# A nanobody against a Pseudomonadota FAD-binding oxidoreductase

The surface this nanobody covers on its target, an FAD-binding oxidoreductase from Pseudomonadota, is built from strands, a short stretch of helix and an adjoining loop. Nonpolar side chains lie there among charged groups and exposed backbone.

Target sequence: RLYPQPEAVSAAVCNFPTLDAAVQSVIGIIQMGVPVARVEFMDAASVRSVNLHSKLTLRETPLLVFEFHGSPAGVQEQAETVQAITAEHGGMDFEWA

Starting nanobody sequence: QVQLVESGGGLVQAGGSLRLSCAASGRTFGISTMGWFRQAPGKEREFVAVVNRSGSSTDYAHSVKGRFTISRDNAKNTVYLQMNSLKPEDTAVYYCAVKELRDLFGDFDYWGQGTQVTVSS

Backbone model:
Amino acid sequence: RLYPQPEAVSAAVCNFPTLDAAVQSVIGIIQMGVPVARVEFMDAASVRSVNLHSKLTLRETPLLVFEFHGSPAGVQEQAETVQAITAEHGGMDFEWA
Amino acid sequence: QVQLVESGGGLVQAGGSLRLSCAASGRTFGISTMGWFRQAPGKEREFVAVVNRSGSSTDYAHSVKGRFTISRDNAKNTVYLQMNSLKPEDTAVYYCAVKELRDLFGDFDYWGQGTQVTVSS
Repeated sequence: RLYPQPEAVSAAVCNFPTLDAAVQSVIGIIQMGVPVARVEFMDAASVRSVNLHSKLTLRETPLLVFEFHGSPAGVQEQAETVQAITAEHGGMDFEWA
Repeated sequence: QVQLVESGGGLVQAGGSLRLSCAASGRTFGISTMGWFRQAPGKEREFVAVVNRSGSSTDYAHSVKGRFTISRDNAKNTVYLQMNSLKPEDTAVYYCAVKELRDLFGDFDYWGQGTQVTVSS
């Protein structure tokens, strides 16, 4: 039997004006049934620390990190859906690849 | 894998300008942050400049701020460093580096071979 394997792994990041906006985005993503492989949260102080340590230029606000697994088309669909949901809740600076 | 090739280094007199380029090839889809670092003889490698994926946000080492400008062209997977008002203390091997979005918070994932910049007095 042929066993399907994940073909693509992608990630996304998105900043939010408040912790509540980030939380509401995660709730919306779950309610829409988007099968994100992983979601991580960082508060503004952690983002500032990461910017200094890792030489990044992230906005220093609450931030979500997402990981997507699936076919190339599947990860694109997940990323686009997550982008739309985060935008509805005030998400900023969304990047995915 | 991602390969990075720097170019544009050379010998220049103090006060002069150089433009460095770094072309990325291979599996470039997931490249997020691109940047430049430098290492002078007998010194540790130091940060010079970074730019985010969209090109909208940059940061610079204090010693080069106002003199150096980083930019990128995502269609060519290339990052540039415009170096103006060069000083002898800018003499170093300059390295291009990139991060993948998946590993954004870790160390830079890929590095170039370096290009020598020598600024004579």

Residues are numbered sequentially along each chain, without an antibody numbering scheme. Nothing here is measured: the structures and the effects on binding are all computed predictions.

In the starting model, binder F105 in CDR3 rests against a hydrophobic patch of target M42, V50, L56, L58 and V65. Binder L101 covers target A11, V13, W96 and A97 on the strands. Along the target loop, binder F47 and V50 meet target K55, and binder S57 hydrogen-bonds to target T57. Each variant is made from the best design so far and compared with it.

## 1. T58L

T58L is predicted to be strongly unfavorable for binding the target. Threonine and leucine alike only graze target T57 from this CDR2 position, while elsewhere the salt bridge between binder R102 and target E67 disappears. The local contacts do not explain so large a loss, and the starting design stays.

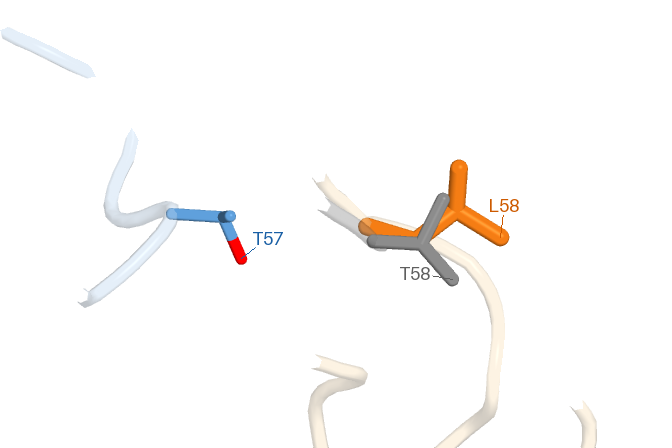
T58L beside target T57, with the old side chain in gray, the new one in orange and the target in blue. In every panel, a dashed line is a polar contact in that particular model; the discussion ignores those that don't recur across predictions.

## 2. K99S+R102W+F105D

With K99S+R102W+F105D, the binder is expected to grip the target far less well, and it cannot be placed reliably. Before these CDR3 changes, binder K99 hydrogen-bonds to the backbone of target S54, binder R102 pairs with target E67, and binder F105 covers the hydrophobic patch. Putting a charged aspartate on that patch is plausibly costly, but its share cannot be separated from the others.

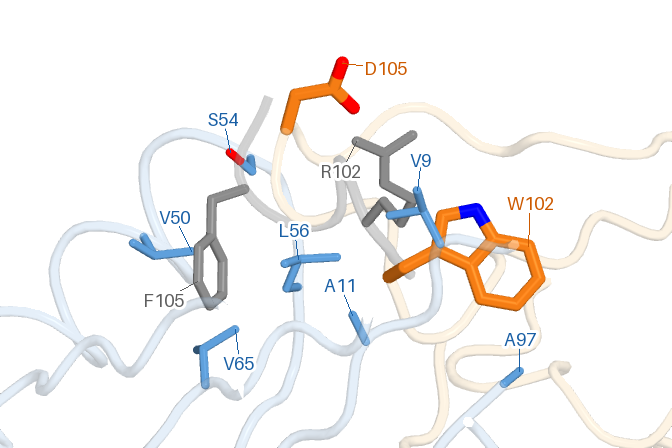
F105D and R102W with target V9, A11, V50, S54, L56, V65 and A97.

## 3. N52H

For N52H, the computed call is far worse. The CDR2 asparagine lies just within reach of target T57 and E95, whereas the histidine variant has no dependable bound arrangement. A ring may be too bulky here, even though the original contacts are light.

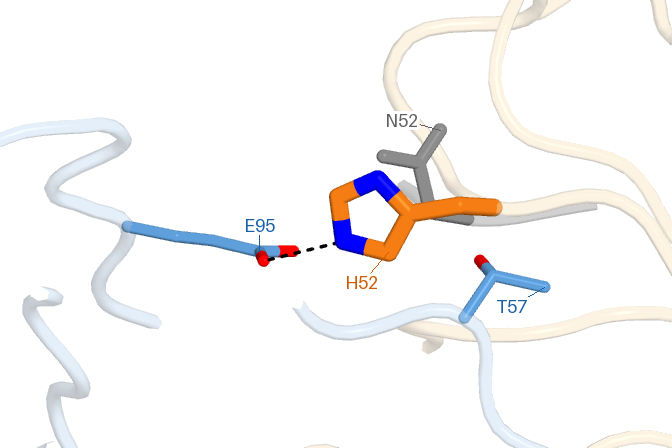
N52H with target T57 and E95.

## 4. G30V+R102V+L104W

G30V+R102V+L104W is modelled as highly unfavorable, leaving the binding geometry uncertain. Originally, binder G30 in CDR1 brushes target A97, binder R102 meets target V9 and E67, and binder L104 leans on target L56. Lost backbone freedom, lost charge and added bulk are all possible causes, and none is isolated.

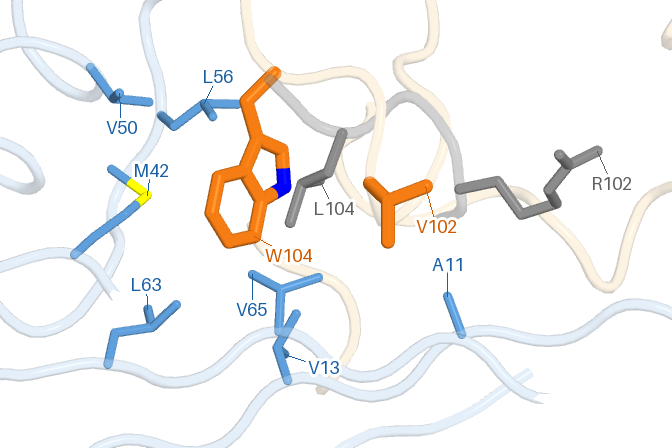
L104W and R102V with target A11, V13, M42, V50, L56, L63 and V65.

## 5. F29S+R53W+E100F

With F29S+R53W+E100F, the predicted grip is weaker. In CDR1, serine gives up the contact that F29 makes with target W96 and A97. In CDR2, tryptophan lies against target E95 as arginine does and adds a hydrogen bond, while CDR3 position 100 makes no lasting contact in either form. Binder V50 also leaves target K55. The lost packing may outweigh the new bond.

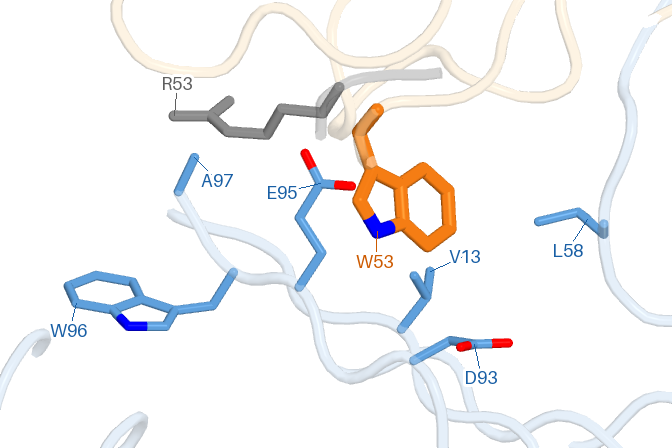
R53W with target V13, L58, D93, E95, W96 and A97.

## 6. N52K

The prediction for N52K is far worse. The light contacts of asparagine with target T57 and E95 give way to a complex that cannot be modelled with confidence, although lysine might seem a natural partner for the glutamate. Together with N52H, this suggests that the position prefers a compact, neutral side chain.

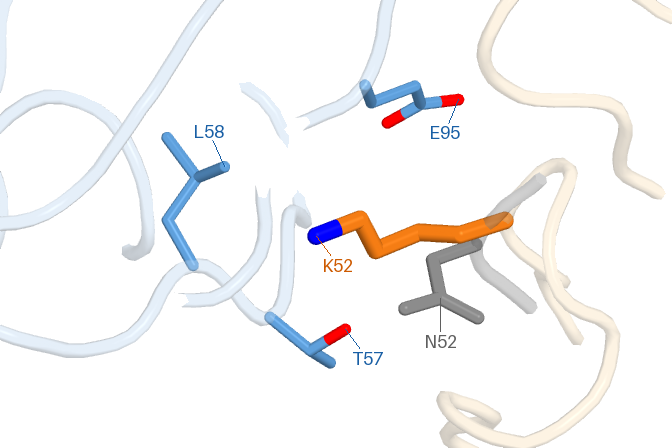
N52K with target T57, L58 and E95.

## 7. D109A

D109A is predicted to be favorable, and the variant becomes the best design so far. Neither aspartate nor alanine at this CDR3 position holds a contact with the target. However, neighboring binder F108 now settles against target K55, while binder R102 lets go of target V9 and E67.

The effect appears indirect: removing the carboxylate may let CDR3 shift so that the aromatic ring meets the hydrocarbon stem of the lysine. The salt bridge to target E67 seems dispensable in this setting.

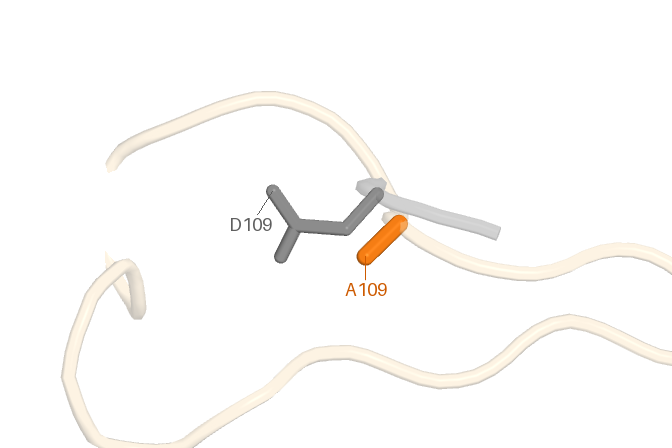
D109A, with no target residue near enough to be drawn.

## 8. R53S

With R53S, the binder is expected to hold the target less well. Serine keeps the contact with target E95 and adds a hydrogen bond to it, as does binder S32. These bonds apparently do not replace what arginine offers, perhaps a long, positively charged side chain beside an acidic one.

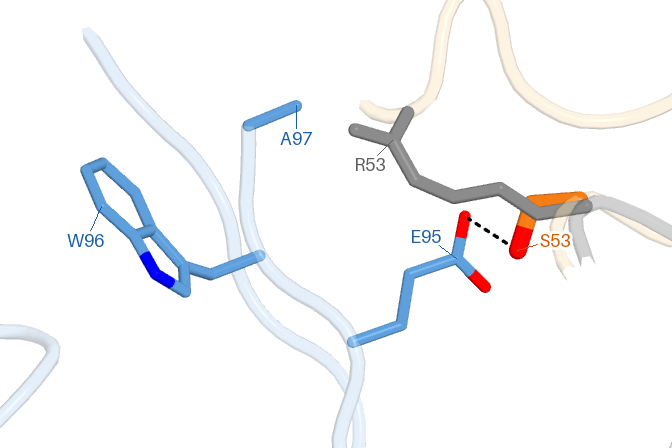
R53S with target E95, W96 and A97.

## 9. L101V

For L101V, the computed call is worse. In the best design so far, this CDR3 leucine touches target A11, E95, W96 and A97, and the shorter valine no longer reaches A11. Binder F105 also loses target M42, and binder V50 loses target K55. Binder S32 gains a hydrogen bond to target E95, and binder S57 rearranges on target T57, but thinner packing may dominate.

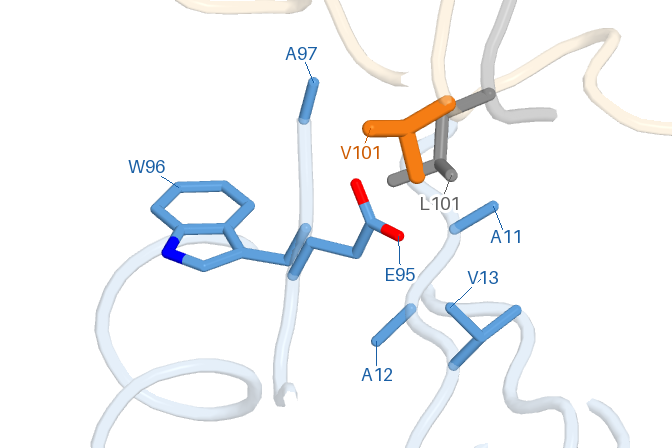
L101V with target A11, A12, V13, E95, W96 and A97.

## 10. R53Y

R53Y is modelled as strongly unfavorable. Tyrosine still lies against target E95, and hydrogen bonds appear from binder S32 to target E95 and from the backbone of binder S57 to target T57. As with serine, the missing positive charge is a reasonable suspect, though the contacts do not account for the size of the drop.

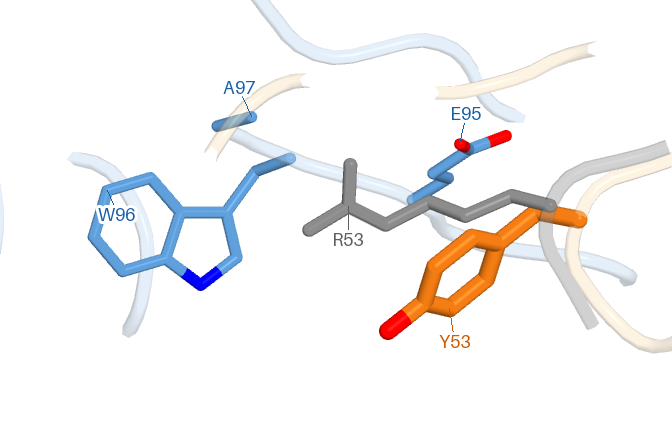
R53Y with target E95, W96 and A97.

## 11. F108I

With F108I, the predicted grip is much weaker. Isoleucine fails to keep the contact that this CDR3 phenylalanine makes with target K55. Binder V50 moves from target K55 to T57, and binder F105 loses target M42. New contacts from binder N52 to target T57 and binder S32 to target E95 do not compensate. A broad, flat ring probably reaches the lysine where a shorter, branched chain cannot.

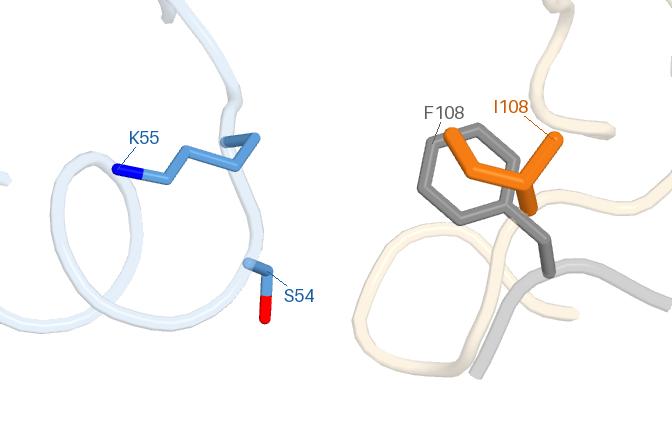
F108I with target S54 and K55.

## 12. T33Y+S57L+L101W

The prediction for T33Y+S57L+L101W is far worse. In CDR1, tyrosine replaces a glancing contact with packing against target L56 and T57 and hydrogen bonds to the latter. In CDR2, leucine trades the serine's hydrogen bonds to target T57 for packing. In CDR3, tryptophan keeps the partners of L101 and bonds to the backbone of target A11, while binder R102 regains target V9.

Against these gains, binder F29 loses target W96 and binder R53 loses target E95. The large rings may displace useful neighbors, but no single change can be blamed.

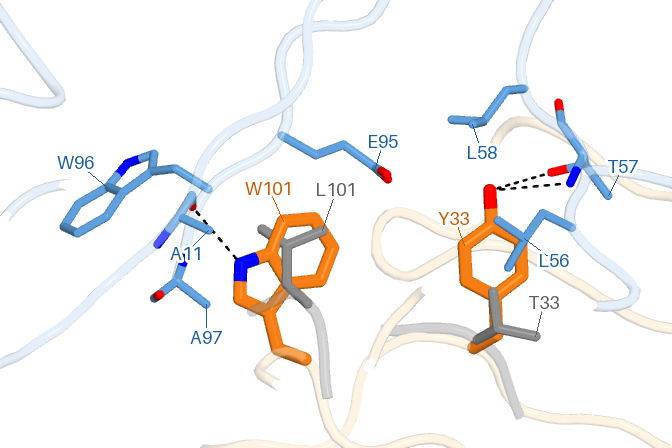
L101W and T33Y with target A11, L56, T57, L58, E95, W96 and A97.

## 13. G30S

G30S is predicted to be unfavorable. Both residues only skim target A97, but adjacent binder F29 comes away from target W96 and A97, and binder V50 from target K55. Glycine may allow a CDR1 backbone shape that is harder to adopt with a side chain.

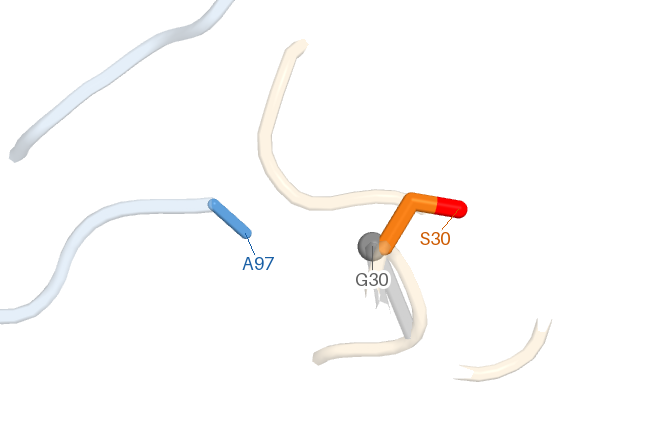
G30S with target A97.

## 14. F29N+S56D+L101V

With F29N+S56D+L101V, the binder is expected to grip the target better, and all three changes are carried forward. Asparagine retains only a faint touch on target A97, CDR2 position 56 has no stable contact before or after, and valine again falls short of target A11. The gains lie elsewhere: binder S32 hydrogen-bonds to target E95, binder R102 meets target A97, and binder L104 reaches target V13.

Since L101V alone is predicted to weaken binding, the benefit presumably comes from one of the other changes or from the combination.

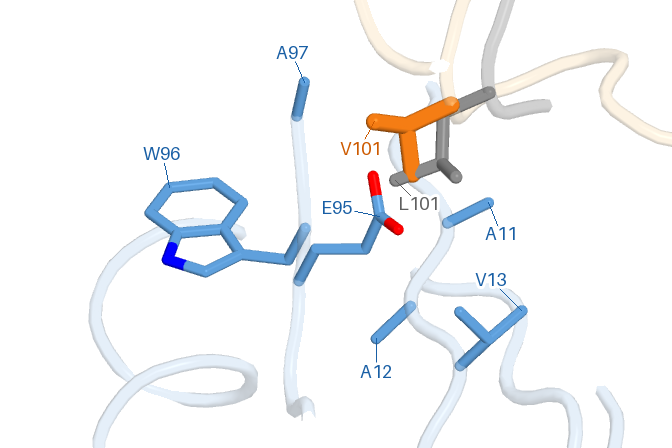
L101V with target A11, A12, V13, E95, W96 and A97.

## 15. R102F+F105P+F108N

For R102F+F105P+F108N, the computed call is far worse, with no trustworthy placement on the target. Beforehand, binder R102 bonds to the backbone of target V9 and lies along target S10, A11 and A97. Binder F105 fills the hydrophobic patch and bonds through its backbone to target S54, and binder F108 covers target K55. Proline has neither an aromatic ring nor a backbone NH, which may matter, but all these CDR3 footholds change at once.

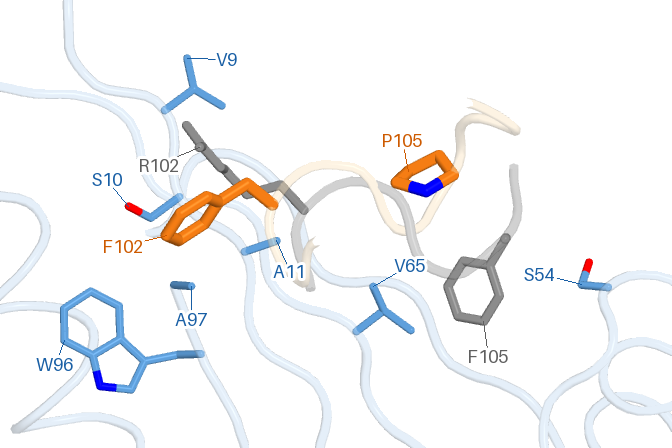
F105P and R102F, laid onto the earlier design's pose, with target V9, S10, A11, S54, V65, W96 and A97.

## 16. S32T

S32T is modelled as highly unfavorable. Threonine preserves the hydrogen bond from this CDR1 position to target E95, while binder V101 loses target A97 and binder L104 gains target L58. The extra methyl group may crowd its surroundings, but these small shifts leave the large penalty unexplained.

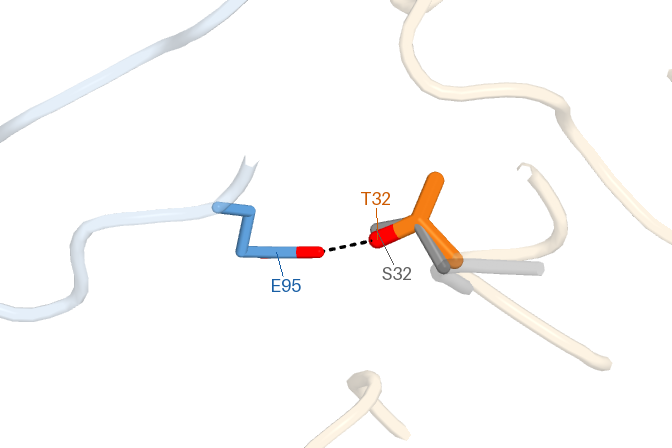
S32T with target E95.

## 17. S57L

With S57L, the predicted grip is stronger, and the change is kept. Serine hydrogen-bonds to the backbone and side chain of target T57. Leucine instead lies against target T57 and R59 and bonds to that threonine through its own backbone. Binder N52 adds a backbone hydrogen bond to target T57, and binder D56 now forms a salt bridge with target R59.

Leucine seems to seat CDR2 more closely along the target loop, giving the aspartate from variant 14 a partner. The same change appears in variant 12, so a poor combination need not condemn each of its members.

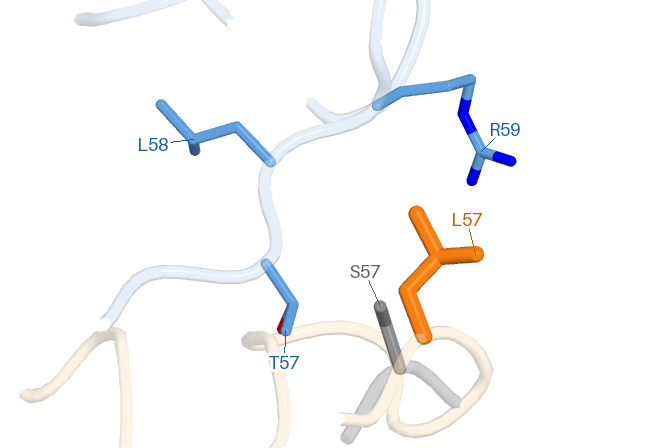
S57L with target T57, L58 and R59.

## 18. S32Y+L57F+K99Y

The prediction for S32Y+L57F+K99Y is far worse, and no reliable complex emerges. Aromatic rings replace binder S32 at target E95, binder L57 at target T57 and R59, and binder K99 at target S54 and L56. Crowding is a plausible cause, although the individual effects are unknown.

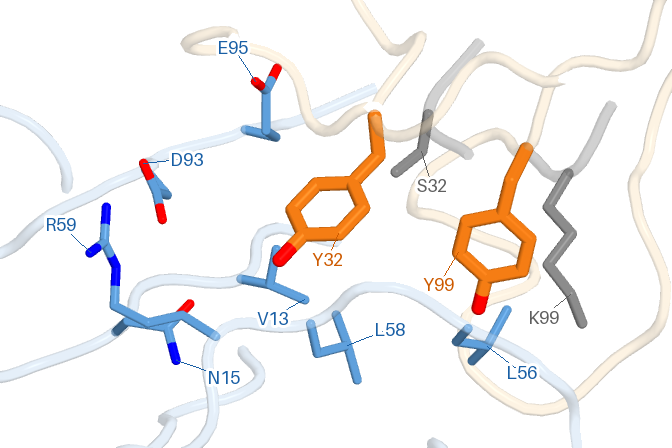
S32Y and K99Y with target V13, N15, L56, L58, R59, D93 and E95.

## The resulting design

Variant 17 is the best overall, carrying F29N+S56D+S57L+L101V+D109A. It is predicted to bind far better than the starting nanobody, and its interface is modelled with confidence.

Final sequence: QVQLVESGGGLVQAGGSLRLSCAASGRTNGISTMGWFRQAPGKEREFVAVVNRSGDLTDYAHSVKGRFTISRDNAKNTVYLQMNSLKPEDTAVYYCAVKEVRDLFGDFAYWGQGTQVTVSS

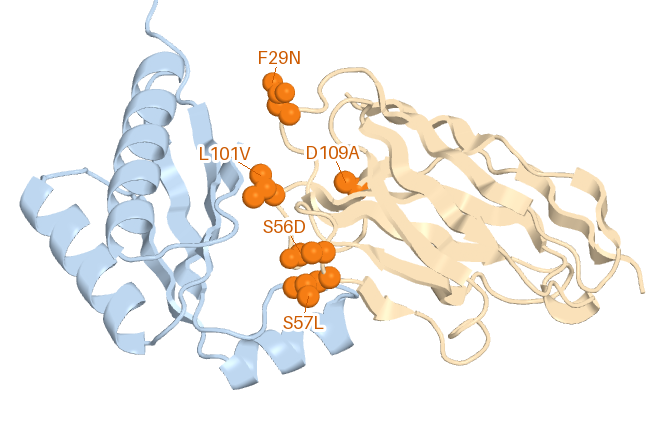
The whole final complex, with the target in pale blue, the binder in pale orange and the side chains that differ from the start as orange spheres.

## What this target wants from a binder

The predictions favor a nonpolar CDR3 center. Binder F105 covers target M42, V50, L56 and V65, binder L104 meets target V13, L56 and L58, and a modest aliphatic residue at binder position 101 lies against target E95 and W96. Binder K99 and the backbone of F105 add hydrogen bonds to target S54. Binder positions 99, 104 and 105 are changed only in combinations, so their individual needs are inferred largely from their contacts.

Along the target loop, the models favor an aromatic ring at binder position 108, which joins binder F47 and V50 around target K55, with alanine in place of aspartate at binder position 109. They also favor binder L57 against target T57 and R59, with acidic binder D56 pairing with that arginine. Target E95 is best served by a small serine at binder position 32 and an arginine at binder position 53.

The predictions argue against enlarging binder G30, S32 or N52, putting leucine at binder position 58, removing the charge of binder R53, or stripping the rings from CDR3. Extra hydrogen bonds and larger side chains are no guarantee of better predicted binding, especially when they come at the cost of packing elsewhere.